# Edits to a minibinder against a Streptomyces DUF952 domain-containing protein

The binder covered a surface of the target, a DUF952 domain-containing protein from Streptomyces, made up mainly of a short, alanine-rich helix and nearby loops bearing charged and aromatic side chains. All structures and binding outcomes described here were predicted computationally rather than measured.

Target sequence: MPEPTPTPDPSLTPTPDPTTPILHLTERVLWDEARARGVYEMSTRGRTLQEEGFVHCSTAAQLPATAATFYADLDDLVVLVIDPALLGVPVRYEAARPGGEEFPHVYGPIPVAAVVEARAWPQA

Starting binder, with 69 residues and three helices: MPPTVIERRFPTRESRREAHAILGKAVRDFEDYTRENPGPEATSSFARHVYEHALRNYRELQRILEAEQ

Folding the sequences together gives this model.
Amino acid sequence: MPEPTPTPDPSLTPTPDPTTPILHLTERVLWDEARARGVYEMSTRGRTLQEEGFVHCSTAAQLPATAATFYADLDDLVVLVIDPALLGVPVRYEAARPGGEEFPHVYGPIPVAAVVEARAWPQA
Amino acid sequence: MPPTVIERRFPTRESRREAHAILGKAVRDFEDYTRENPGPEATSSFARHVYEHALRNYRELQRILEAEQ
């Protein structure tokens, strides 16, 4: 039985403006490792891109809830501000289940060059 | 005793209540979905991962908020 993972039809889910920044909350140590390699290949806390199939990202409005949901008990976090025009891999706005809130999912590795800013979370 | 990470990340009663509400919604949405869609293949490993983290943090915030009374 296939998992009930939603697979949005792009014709039914409008593609966001390609200039809208995409944010990714991560641990500083993971970002430091990615900077050394030139590419970021993790996803949501404790899971890799390979395990998930995509990097789970957020809009600016979604970021506080993401931080609370996944990272409330972890220090030393960084927000990666990603320019989707520099990604080279698909971005899909998808929900975890039908009718749920849609989040940007990046279907492939994120080049460090696509990260136009990295800042501490929470900001001082 | 030093404050826990959660206490540092949510330093005010207001921020703790807000985080608790966000986490509570995530927990309830998952539980409602799985109730309405029974069976071992109804939820993805990603959705379960989200739920486990949300539930753990929700319970910790609940404990902290109750201790502030």

Each round edited the template, meaning the best design up to that point.

## Round 1: M1Q/F46Q/H53S

Binder M1, at the N-terminus, had no stable contact with the target. In helix 3, F46 lay against target T44, H56 and F70, and H53 against target R45. With M1Q/F46Q/H53S, the binder's predicted affinity rose sharply, and this variant became the template.

Q1 remained free, Q46 met target F54 and A96, and S53 settled against target T69 and F70. Binder H49 gained contacts with target T44 and F70, and binder N57 a hydrogen bond to the backbone of target A68. The small serine may have let helix 3 sit closer, although no edit could be credited individually.

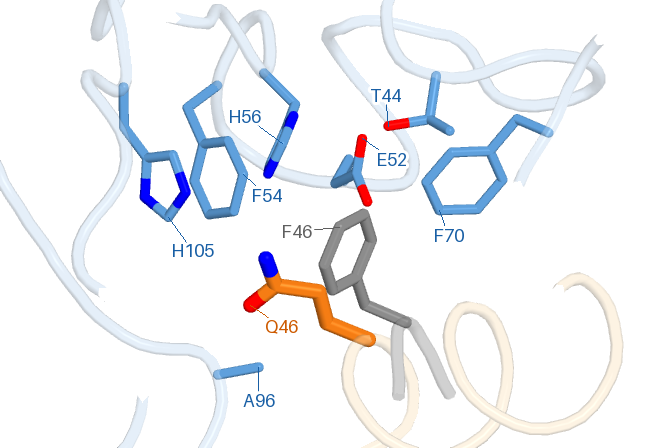
F46Q, with the old side chain in gray, the new one in orange and target residues, including F54, H56, F70 and A96, in blue. The close-ups each come from a single predicted structure, whose polar contacts are dashed; the discussion ignores those that don't recur across predictions.

## Round 2: L23Y/H49Q/V50Y

Binder L23, in helix 2, touched target A68 and T69. In helix 3, H49 contacted target T44, R47 and F70 and hydrogen-bonded to the R45 backbone, while V50 rested on target F70. Modelled with the target, the L23Y/H49Q/V50Y variant appeared to be a much weaker binder, and the template was kept.

No reliable binding arrangement emerged. The tyrosines may have been too bulky to fit against the target helix, or glutamine may have replaced the histidine ring poorly.

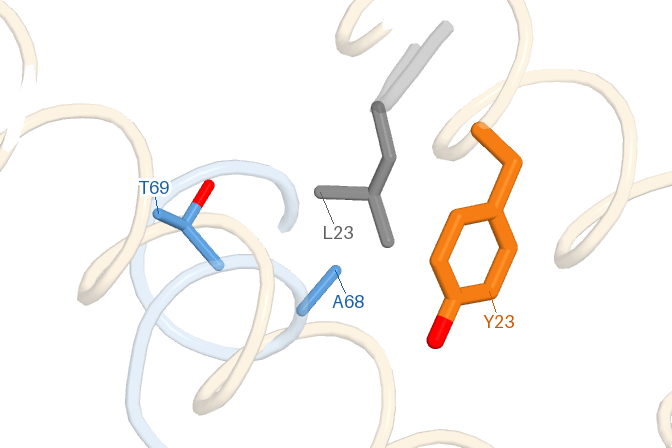
L23Y beside target A68 and T69, with the variant superimposed on the earlier design's pose.

## Round 3: R9L

Binder R9, in helix 1, formed a salt bridge with target D75, hydrogen-bonded to the backbone of target L74 and touched P122. Once the binder underwent R9L, its complex was predicted to form far less readily. The template stood.

The variant could not be placed on the target with confidence. Leucine has neither a charge nor side-chain hydrogen-bond donors, so the edit probably removed a polar anchor.

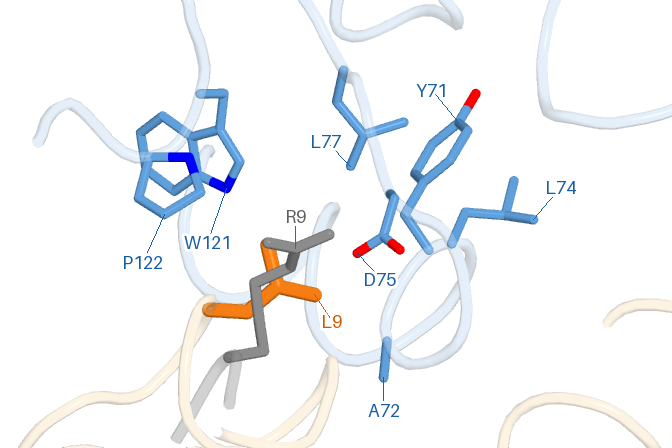
R9L with target residues including Y71, L74, D75 and P122.

## Round 4: V5T/R9Q

In helix 1, binder V5 lay along target D73, L74 and D75, a turn away from R9 and its salt bridge. The computed affinity of V5T/R9Q declined steeply relative to the template, and neither edit was kept.

T5 touched only target D73 and L74. Q9 hydrogen-bonded to target W121 and the Y71 and L74 backbones but lost D75 and P122, and helix 3 also shed contacts. Hydrogen bonds seemingly could not substitute for arginine's charge and reach, though V5T may have contributed.

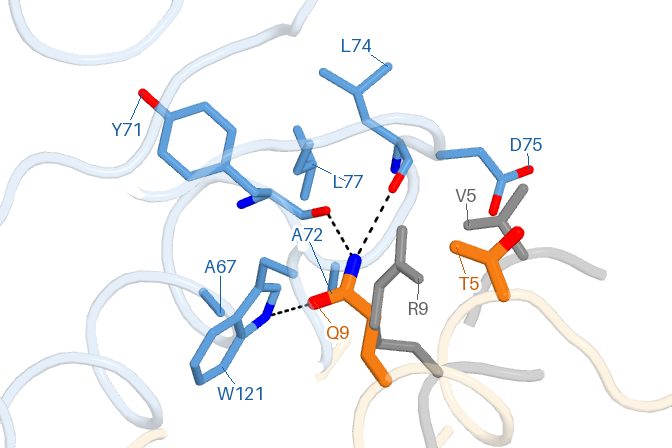
R9Q and V5T with target residues including Y71, L74, D75 and W121.

## Round 5: F10M/Q46V

Binder F10, in the loop after helix 1, covered target A68 and A72, while binder Q46 touched target F54 and A96. According to the model, F10M/Q46V probably lowered affinity a great deal, so the template was unchanged.

M10 retained only target A68, and V46 only target A96. Binder R9 lost target P122, and a new salt bridge from binder R56 to target D73 did not compensate. Flexible methionine may have covered the alanines less well than a flat ring, but its effect could not be separated from the valine's.

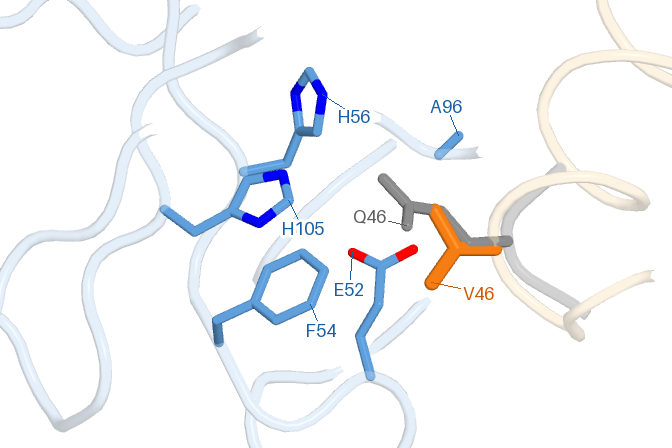
Q46V with target residues including F54, H56 and A96.

## Round 6: R8K/A54L

Binder R8, in helix 1, formed a salt bridge with target D75, and binder A54, in helix 3, only grazed target T69. Modified through R8K/A54L, the binder fell sharply in predicted affinity, and the template was retained.

The variant's position on the target was uncertain. Lysine keeps the charge but is shorter and lacks arginine's forked hydrogen-bonding group, while leucine may have crowded the target helix. Either could have been responsible.

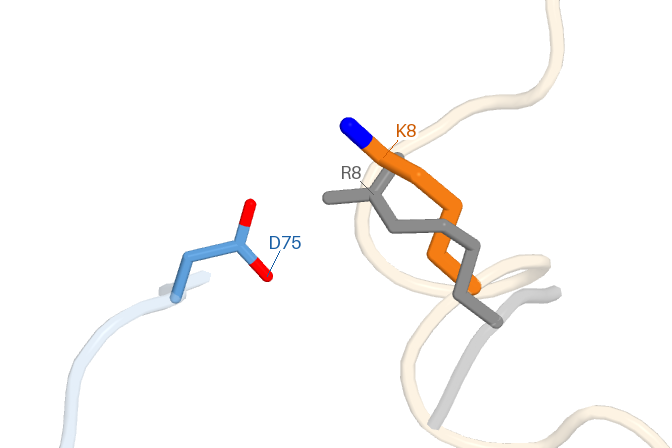
R8K beside target D75.

## Round 7: I22W/A54L

Binder I22, in helix 2, rested on target A65, and A54 lay just within reach of target T69. In the modelled complex, I22W/A54L seemed a weaker binder, and it was set aside.

W22 still met target A65, and L54 now pressed on T69. However, binder F10 lost target A68, and binder L23 lost both A68 and T69. The larger side chains may have propped their neighbors away from the target helix, a cost that a salt bridge gained between binder R56 and target D73 did not offset.

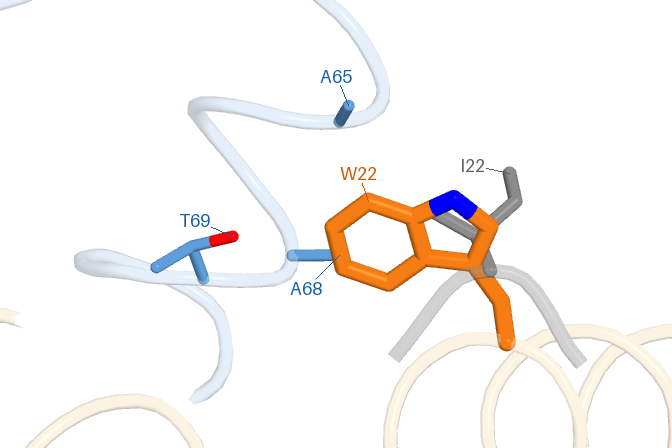
I22W with target A65, A68 and T69.

## Round 8: L23A/V50D

Binder L23 sat against target A68 and T69, and V50 against target F70. After L23A/V50D, the complex was expected to form much less readily, and the template stayed in place.

A23 made no lasting contact. D50 remained on target F70 but lay near the negative charge of target E52. Binder Q46 shifted from target A96 to E52, and binder H49 lost target T44 and F70. Lost hydrophobic packing and charge repulsion were both plausible causes.

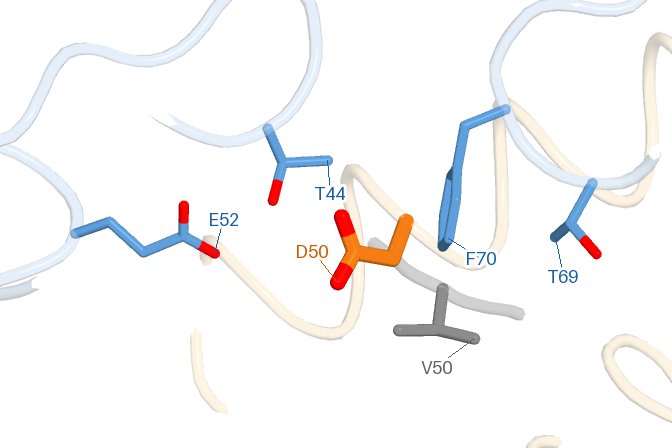
V50D with target T44, E52, T69 and F70.

## Round 9: E18L

Binder E18, in helix 2, had no persistent contact with the target. In silico, the E18L variant's affinity declined relative to the template, and the edit was dropped.

L18 did not engage the target either, so the contacts did not explain the result.

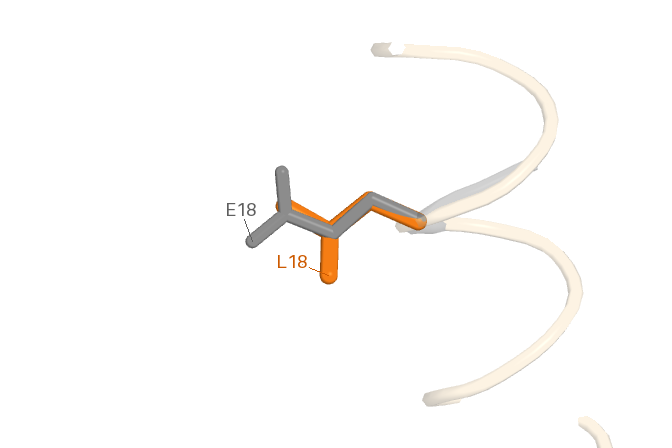
E18L, with no target residue near enough to be drawn.

## Round 10: F10Y

The ring of binder F10 lay over target A68 and A72. Per the model, F10Y probably boosted affinity, and the variant became the template.

Y10 kept target A72 but not A68, and binder H49 lost target T44, so the contacts did not account for the gain. One possibility is that tyrosine preserved the ring's packing while its hydroxyl suited a partly exposed loop position.

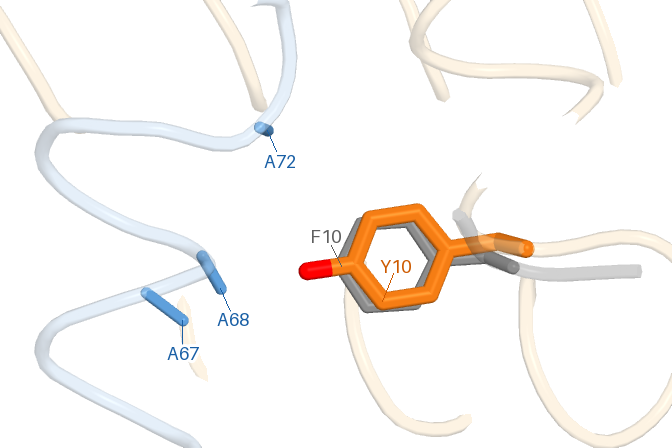
F10Y with target A67, A68 and A72.

## Round 11: P3L/R16K/Q46F

Binder P3, near the N-terminus, and R16, in helix 2, made no stable target contacts, while Q46 touched target A96. With P3L/R16K/Q46F, predicted affinity held roughly steady, and the template was not replaced.

L3 and K16 stayed off the interface. F46 lay against target H56 and F70, while binder Y33 lost target P98. The aromatic packing gained may have roughly balanced the contacts given up.

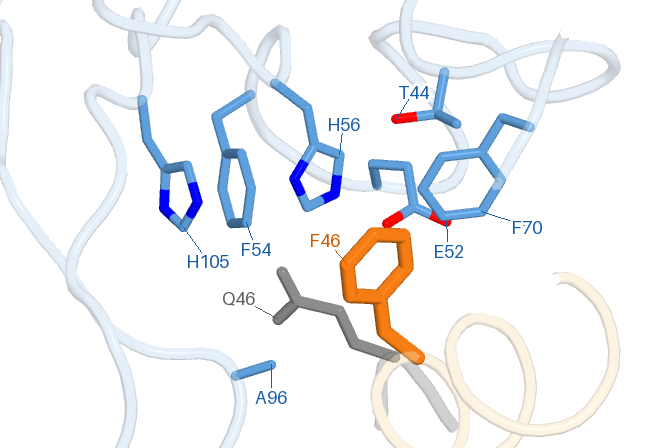
Q46F with target residues including F54, H56, F70 and A96.

## Round 12: R8N/Y33D/A54T

Binder R8 paired with target D75, Y33 in helix 2 leaned on target R97 and P98, and A54 brushed target T69. The modelled R8N/Y33D/A54T variant was seemingly a far weaker binder and was not carried forward.

No dependable complex was obtained. Asparagine cannot form the salt bridge, and aspartate lacks a ring to lay against arginine and proline. Either loss could have mattered, as could the added bulk of threonine.

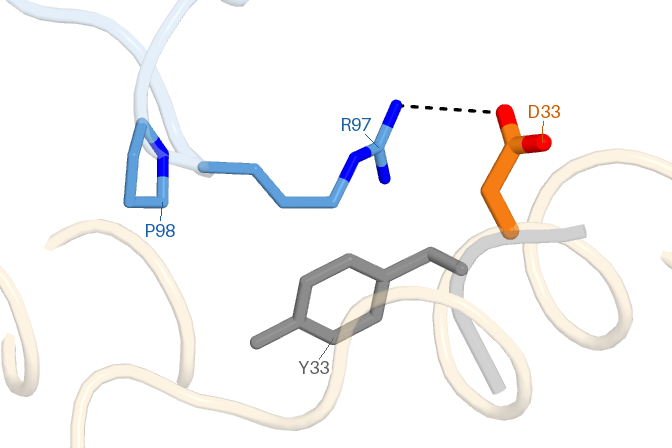
Y33D with target R97 and P98.

## Round 13: A26I/Q46F

Binder A26, in helix 2, made no consistent target contact, and Q46 touched target A96. When the binder underwent A26I/Q46F, its complex was predicted to form more readily. Both edits entered the template.

I26 lightly touched target A65 and T69, and F46 again met target H56 and F70. Because Q46F had brought no net gain with different partners in round 11, isoleucine may have helped by extending the hydrophobic face of helix 2. Neither edit was tested alone, however.

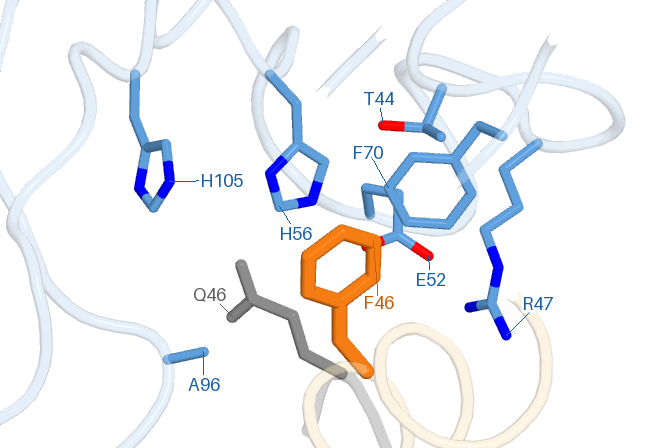
Q46F with target residues including T44, H56, F70 and A96.

## Round 14: Y33L/F46D/N57Y

Binder Y33 contacted target R97 and P98, and F46 contacted target H56 and F70. In helix 3, N57 hydrogen-bonded to the backbones of target A68 and T69 and touched A72. The computed affinity of Y33L/F46D/N57Y dropped far below that of the template, which was retained.

The binding mode was unresolved. Likely contributors were the missing ring at binder position 33, a charge facing aromatic residues at 46, and a tyrosine too large to reproduce asparagine's hydrogen bonds at 57.

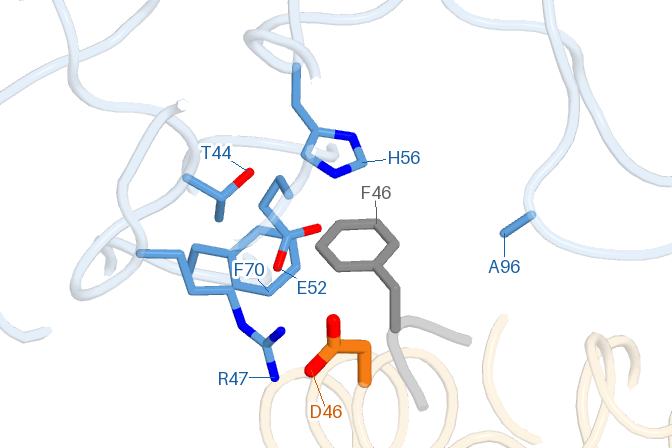
F46D near target H56 and F70, with the variant overlaid on the earlier design's pose.

## Round 15: R9E

Binder R9 hydrogen-bonded to the backbones of target Y71 and L74, paired with D75 and touched P122. The model indicated that R9E probably lowered affinity severely, and the template stood.

No trustworthy placement was found. Glutamate would be expected to repel target D75 and cannot donate hydrogen bonds to backbone carbonyls. Like leucine and glutamine before it, it lacked the positive charge this site seemed to favor.

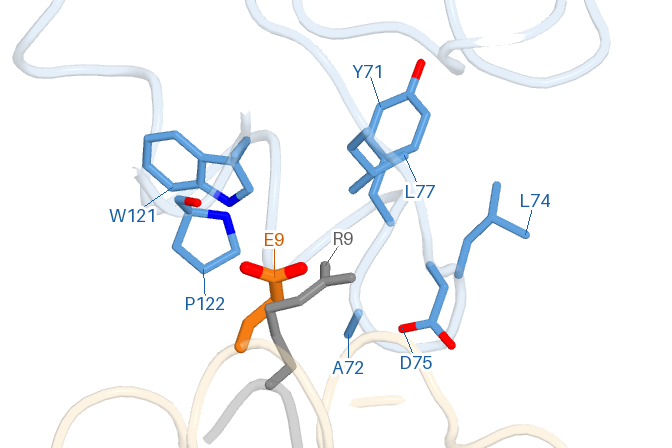
R9E near target Y71, L74, D75 and P122, with the variant superimposed on the earlier design's pose.

## Round 16: Y10R/L23V/A54Y

Binder Y10 rested on target A72, L23 lay on target A68 and T69, and A54 skimmed T69. Modelled with the target, Y10R/L23V/A54Y appeared to bind much more weakly, and the edits were discarded.

The complex was too uncertain for contacts to be assigned. Removing the ring at binder position 10, shortening 23 and crowding 54 could each have spoiled the fit around the target helix.

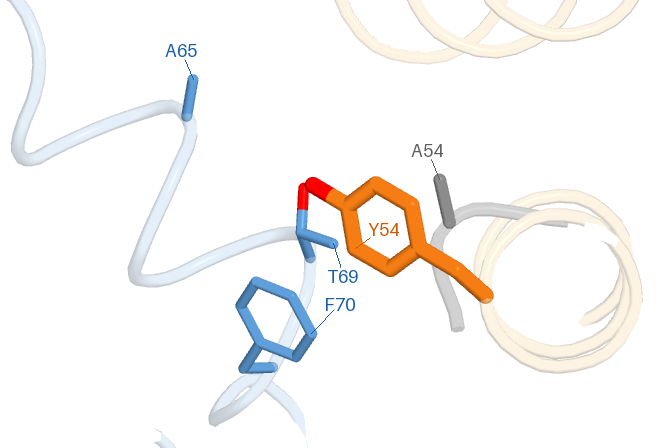
A54Y near target A65, T69 and F70, with the variant overlaid on the earlier design's pose.

## The combined design: M1Q/F10Y/A26I/H53S

The best design was the round 13 variant, predicted to bind far better than the start. It carried M1Q, F10Y, A26I and H53S, with position 46 back at its original phenylalanine.

Final sequence: QPPTVIERRYPTRESRREAHAILGKIVRDFEDYTRENPGPEATSSFARHVYESALRNYRELQRILEAEQ

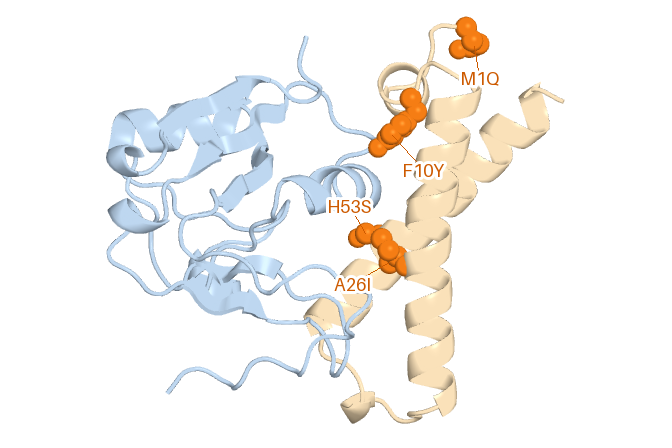
The whole final complex, with the target in pale blue, the binder in pale orange and the side chains that differ from the start as orange spheres.

## What the target favored in a binder

The predictions most clearly favored arginine at binder position 9, pairing with target D75 and bonding to the nearby backbone, with binder R8 and V5 alongside. Around the target helix, they favored an aromatic ring at binder position 10, preferably tyrosine, and aliphatic side chains at 22, 23, 26 and 50. Small residues at 53 and 54 and a backbone-bonding asparagine at 57 completed this face. Binder Y33 covered target R97 and P98, and binder H49 met target R47 and F70. Binder position 46 accepted glutamine or phenylalanine.

Apart from positions 9 and 10, these preferences rested on combined edits and were less certain. The predictions argued against replacing binder R9, placing acids at 33, 46 or 50, enlarging 22 or 54, resizing L23, or putting leucine at 18.